# Fitting a helical minibinder to a Bdelloidea ABM domain

Lysine, arginine and glutamate make an awkward surface to bind. Their charged tips favor water, while their stems offer only narrow strips of hydrocarbon. This site, on an ABM domain-containing protein from Bdelloidea, mixed such side chains with a few hydrophobic ones, and a 65-residue minibinder had to accommodate both.

The target sequence, possibly one domain of the protein: MSSSTVVVVAHVYCRADQMENILSVLRTLTAATRTEPGCIKYDLHQDLSDEKHLTFIEEWENEEALKLHFRTEHFKHGNEQIQAASAKPVEIFKYKKLL

The starting binder: MSSKLAMEIIDLFIIVNRIMWEVFVKNGPGSPEEQKKQNDDVMEVFNKLMDLAEEIEEKEKEEKQ

Co-folded model of the target and the binder:
Amino acid sequence: MSSSTVVVVAHVYCRADQMENILSVLRTLTAATRTEPGCIKYDLHQDLSDEKHLTFIEEWENEEALKLHFRTEHFKHGNEQIQAASAKPVEIFKYKKLL
Amino acid sequence: MSSKLAMEIIDLFIIVNRIMWEVFVKNGPGSPEEQKKQNDDVMEVFNKLMDLAEEIEEKEKEEKQ
């Protein structure tokens, strides 16, 4: 119908000594998130120029789906673990898909 | 209306993270203890606001019934 989904890009900057731990956490978070109604895409990427820089590219059917995602236990737990493992603050960007 | 409130809180959380990033770029991370406290405080505020928005949503549904 419409291409007006909500896209989220989240940059995670992991401390060197937390890479194995955070990847384990993010695998669990990703699996749970992909089961949520309204989750179209939830993919983790690693920066080829900085292996400690990880980026989620997400797509949600609408803002309601994103709201419900933020209320899930797997998000709350995953986000807490991300913050604990991060060397820098997380960067989060929300977009309207235009094309 | 309360569904809009929850999204506004999420949008504010995104802005707060962006501000923290900008401060980090200008000033560096601070001590590990300062970083942890800052992160914990932001998450505490966010979670409390989201819980409040949920309570308001629940009350609005009860009033419509």

All structures and outcomes here were computed, with each predicted complex judged at its interface and nothing measured. The starting binder, which had no reliable pose on the target, served as the first lead.

## Glutamate 54 to phenylalanine

Binder Glu54, in the second helix, had no assignable contacts. The predicted verdict was an equivalent binder. The new ring lay against target Lys67, Leu68 and Arg71, apparently to little benefit, and the change was dropped.

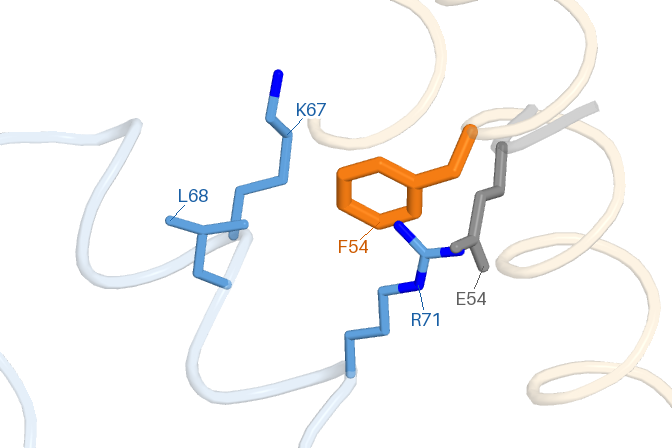
Glutamate 54 to phenylalanine by target Lys67, Leu68 and Arg71, with the old side chain gray, the new one orange and target residues blue. Only one of the repeated predictions is pictured each time, with dashes for its possible hydrogen bonds; the text goes by what most predictions agree on, which may be fewer bonds.

## Phenylalanine 24 to tryptophan

Binder Phe24, in the first helix, also lacked known partners. Benchmarked against the current lead, this candidate ranked equally for predicted binding. The larger ring left the pose unresolved and was not kept.

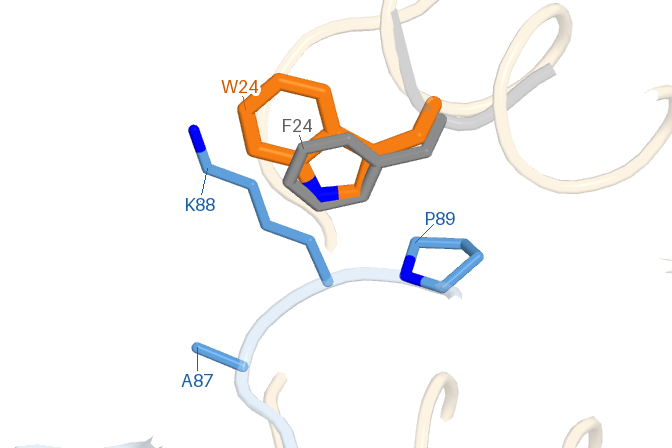
Phenylalanine 24 to tryptophan, with target Ala87, Lys88 and Pro89.

## Alanine 6 to valine

Binder Ala6 sat early in the first helix, its contacts unknown. The binder bearing valine was predicted to perform like the current lead. Its placement stayed uncertain, and alanine remained.

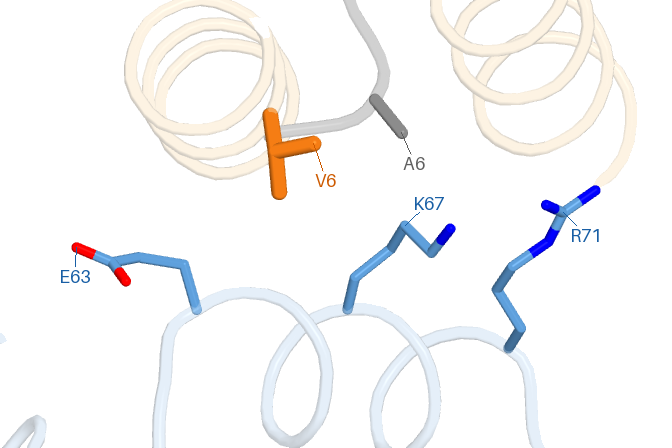
Alanine 6 to valine, with target Glu63, Lys67 and Arg71.

## Phenylalanine 24 to tyrosine

This change added a hydroxyl to binder Phe24, still without defined contacts. The computed verdict was an equivalent binder. Like tryptophan, tyrosine produced no dependable pose and was set aside.

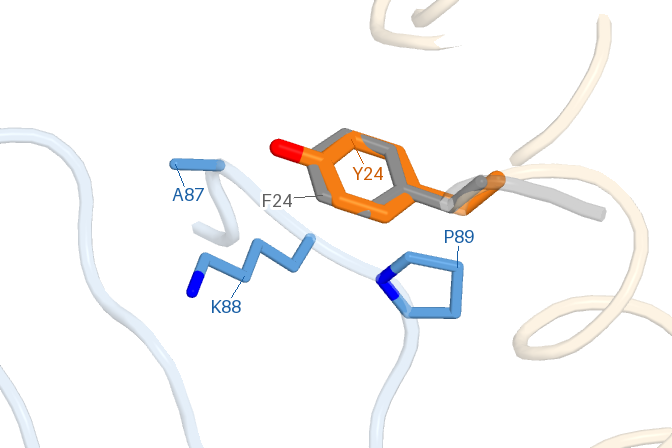
Phenylalanine 24 to tyrosine, with target Ala87, Lys88 and Pro89.

## Methionine 7 to arginine

Binder Met7, in the first helix, had no established partners. Against the current lead, the arginine candidate ranked lower for predicted binding and was dropped. No trustworthy pose emerged to explain why.

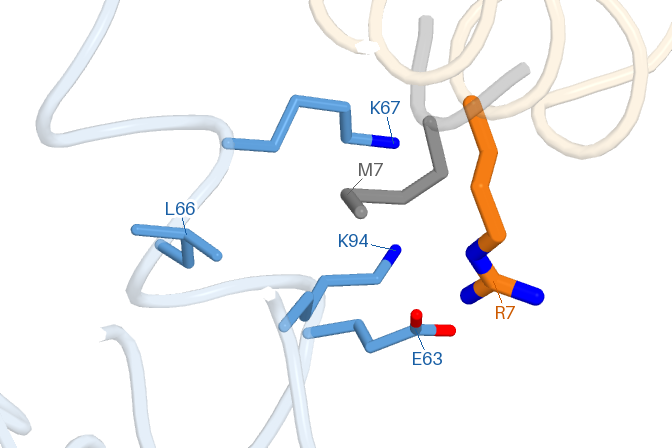
Methionine 7 to arginine, with target Glu63, Leu66, Lys67 and Lys94.

## Phenylalanine 13 to arginine

Binder Phe13 lay farther along that helix, likewise unplaced. The binder bearing arginine underperformed the current lead in the prediction, so phenylalanine stayed. Putting charge on a hydrophobic face may have hurt, but the pose remained too uncertain to tell.

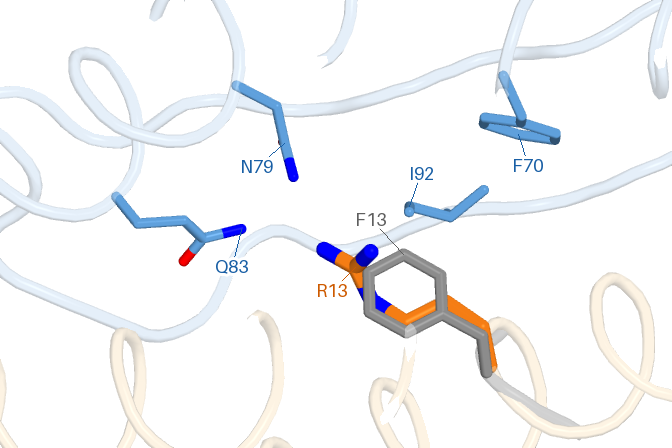
Phenylalanine 13 to arginine, with target Phe70, Asn79, Gln83 and Ile92.

## Asparagine 39 to tyrosine

Binder Asn39, in the second helix, had no contacts that could be trusted. The predicted verdict was a greatly improved binder, which became the current lead.

The complex now had a defined pose. Tyr39 packed against target Lys76 and Glu80 and hydrogen-bonded to their backbone and to Asn79. Tyrosine probably suited this spot because its ring could cover the hydrocarbon stems while its hydroxyl reached polar atoms beyond asparagine's range.

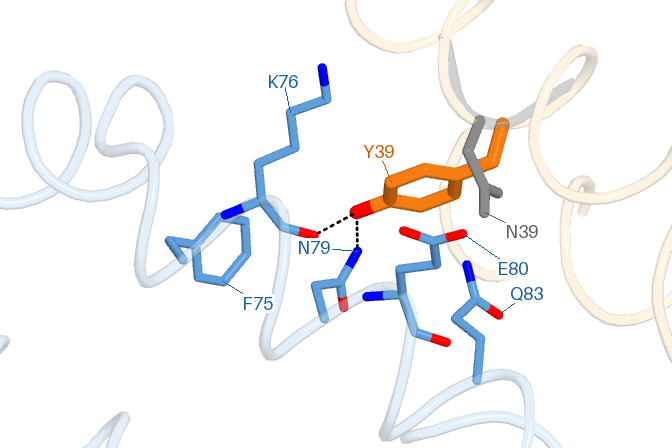
Asparagine 39 to tyrosine, with the old binder laid onto the new pose and target Phe75, Lys76, Asn79, Glu80 and Gln83 drawn.

## Methionine 20 to histidine

Binder Met20, in the first helix, only grazed target Gln83. Benchmarked against the current lead, histidine ranked equally for predicted binding. It hydrogen-bonded to Gln83, but binder Ala6 and Ile10 lost target Glu63, and binder Ile9 lost target Lys67. Gain and losses may have cancelled, and methionine stayed.

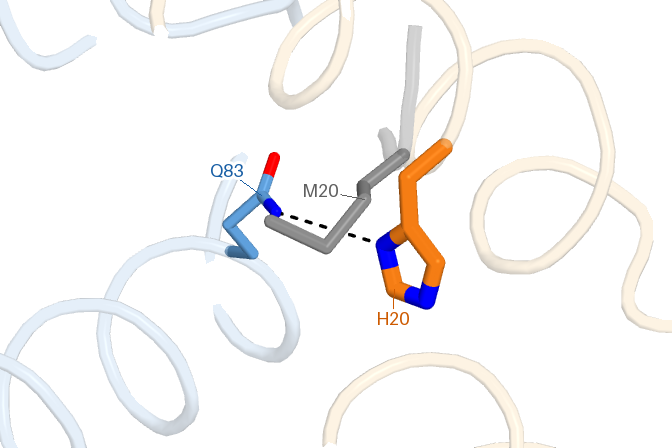
Methionine 20 to histidine, with target Gln83.

## Alanine 6 to leucine

In the posed lead, binder Ala6 nestled against target Glu63 and Lys67. The binder bearing leucine was predicted to underperform by a wide margin and was discarded.

Leu6 kept only Lys67. Binder Ile9 and Ile10 lost packing on that target helix, although binder Asn17 gained some on target Gln83. Leucine may have been too bulky for this close approach. Valine's neutral result came before there was a defined pose to disturb.

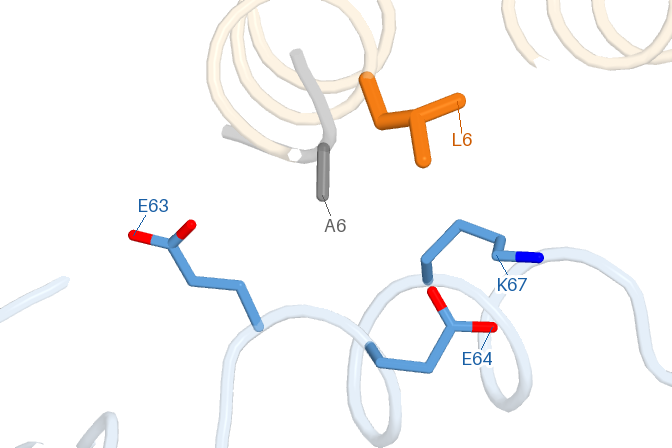
Alanine 6 to leucine, with target Glu63, Glu64 and Lys67.

## Glutamine 35 to tyrosine

Binder Gln35, in the second helix, made no lasting contact with the target. The computed verdict was an improved binder, and it became the current lead.

Tyr35 rested on target Glu80 and hydrogen-bonded to its backbone, plausibly extending the patch held by binder Tyr39 one turn away. The first helix also traded contacts: binder Ser3, Met7 and Asn17 gained packing, while Ala6, Ile9 and Ile10 lost some.

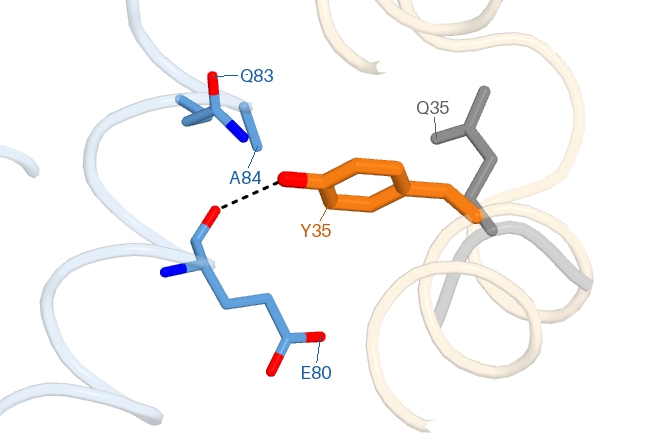
Glutamine 35 to tyrosine, with target Glu80, Gln83 and Ala84.

## Valine 25 to arginine

Binder Val25, late in the first helix, packed on target Ala84. Against the current lead, arginine ranked far lower for predicted binding and was rejected.

Arg25 merely brushed target Ala87. Binder Tyr35 lost its packing on target Glu80, and binder Asp40 its salt bridge to target Lys76. A long, charged chain probably could not reproduce valine's compact hydrophobic fit, unsettling the other helix too.

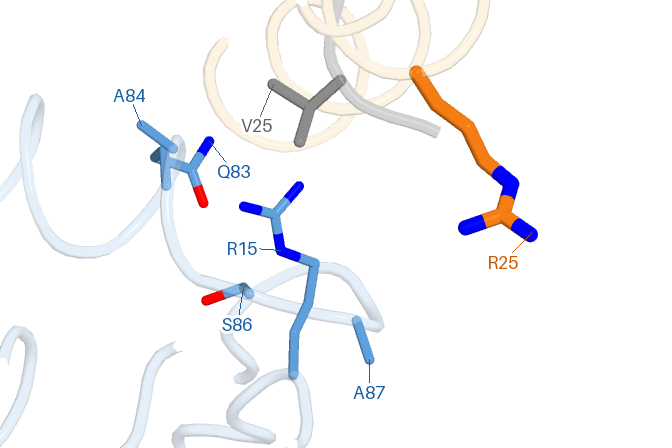
Valine 25 to arginine, with target Arg15, Gln83, Ala84, Ser86 and Ala87.

## Tryptophan 21 to threonine

Binder Trp21, in the first helix, spread over target Gln83 and the loop from Ser86 to Pro89, hydrogen-bonding to the Ser86 backbone. The binder bearing threonine underperformed the current lead in the prediction, so tryptophan stayed.

Thr21 hydrogen-bonded to Gln83 but packed only on Pro89, and binder Met7, Val25 and Tyr35 lost packing too. Threonine was probably too small to replace the broad indole ring.

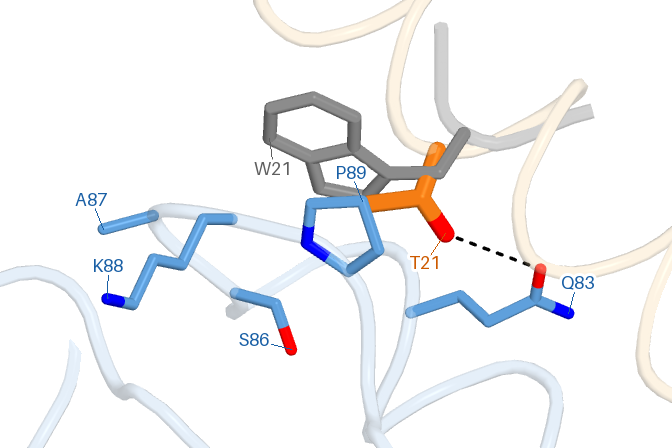
Tryptophan 21 to threonine, with target Gln83, Ser86, Ala87, Lys88 and Pro89.

## Proline 29 to glycine

Binder Pro29, in the loop between the helices, had no persistent target contact. The predicted verdict was an equivalent binder. Glycine made none either, which probably explained the indifference, though binder Met7 lost its packing on target Leu66. Proline was retained.

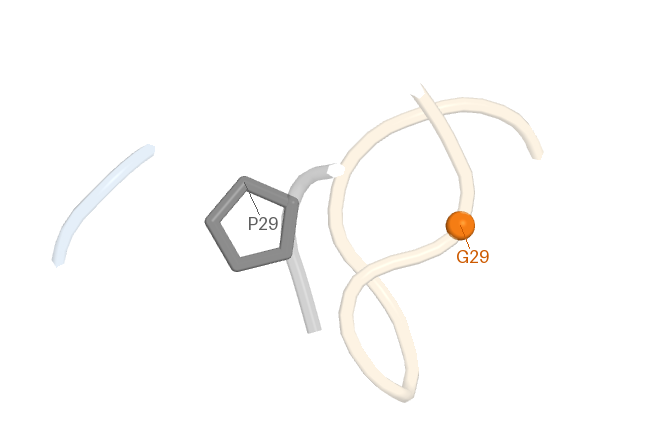
Proline 29 to glycine, with the old binder laid onto the new pose and no target residue close enough to draw.

## Methionine 43 to tyrosine

Binder Met43, in the second helix, packed on target Lys76. Benchmarked against the current lead, tyrosine ranked higher for predicted binding and was carried forward.

Tyr43 kept that packing and hydrogen-bonded to the backbone of target Phe70, Arg71 and Thr72, using a hydroxyl that methionine lacked. This apparently outweighed binder Asn17 losing target Gln83, and binder Tyr39 losing its hydrogen bond to the target Glu80 backbone.

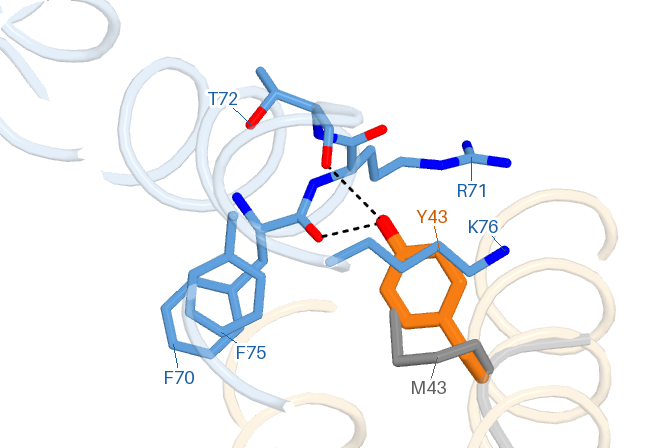
Methionine 43 to tyrosine, with target Phe70, Arg71, Thr72, Phe75 and Lys76.

## Methionine 50 to phenylalanine

Binder Met50, farther along the second helix, lay against target Lys67 and Arg71. The binder bearing phenylalanine was predicted to perform like the current lead, and methionine stayed.

The ring touched the same partners, suggesting that either hydrophobic side chain could cover their stems. Binder Ile10 and Asn17 gained contacts, while binder Phe46 lost target Phe70.

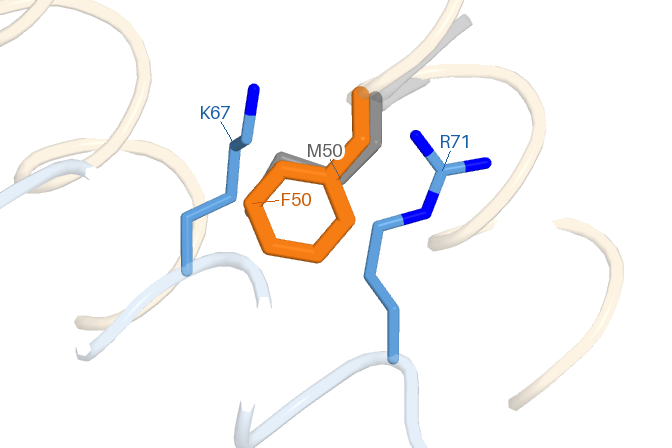
Methionine 50 to phenylalanine, with target Lys67 and Arg71.

## Glutamate 54 to aspartate

Binder Glu54 now formed salt bridges with target Lys67 and Arg71. The computed verdict was an equivalent binder. Aspartate preserved the bridges, probably because those flexible partners could reach a shorter acid. Glutamate was kept.

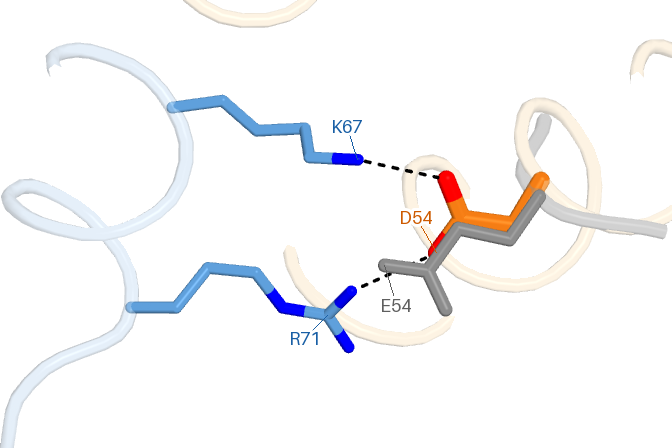
Glutamate 54 to aspartate, with target Lys67 and Arg71.

## What this target wants from a binder

The best design carried tyrosine at positions 35, 39 and 43. It had a confidently modelled interface and ranked far above the start for predicted binding.

Its sequence: MSSKLAMEIIDLFIIVNRIMWEVFVKNGPGSPEEYKKQYDDVYEVFNKLMDLAEEIEEKEKEEKQ

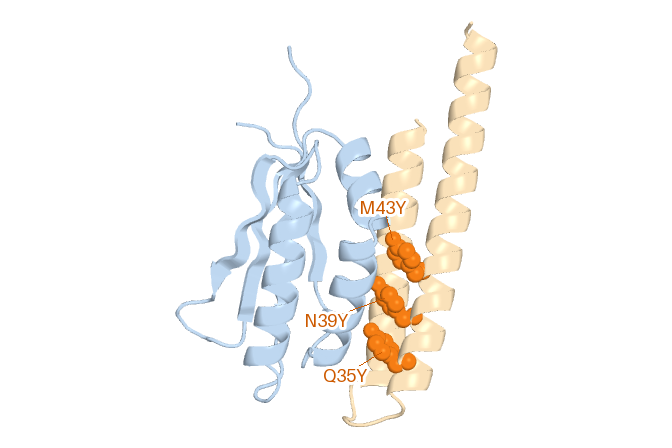
The whole final complex, with the target pale blue, the binder pale orange and side chains differing from the start as orange spheres.

Above all, the predictions favored tyrosines on successive turns of the binder's second helix, pairing ring packing on target Lys76 or Glu80 with hydrogen bonds to backbone. Position 39 brought the largest gain. On the first helix, they favored a broad ring at 21 against the target's Ser86 to Pro89 loop, a compact hydrophobic residue at 25 against target Ala84, and a small one at 6.

In the final model, binder Ile10, Phe13 and Phe46 covered target Phe70, and binder Met7 touched target Leu66. Binder Asp11, Asp40, Asp51 and Glu54 formed salt bridges with target lysines and Arg71, though their individual worth was not established. Position 50 accepted methionine or phenylalanine, and 54 either acid.

The predictions disfavored leucine at binder position 6, threonine at 21 and arginine at 25. Arginine at 7 or 13 also fared worse, although both were tried before the binder had a reliable pose.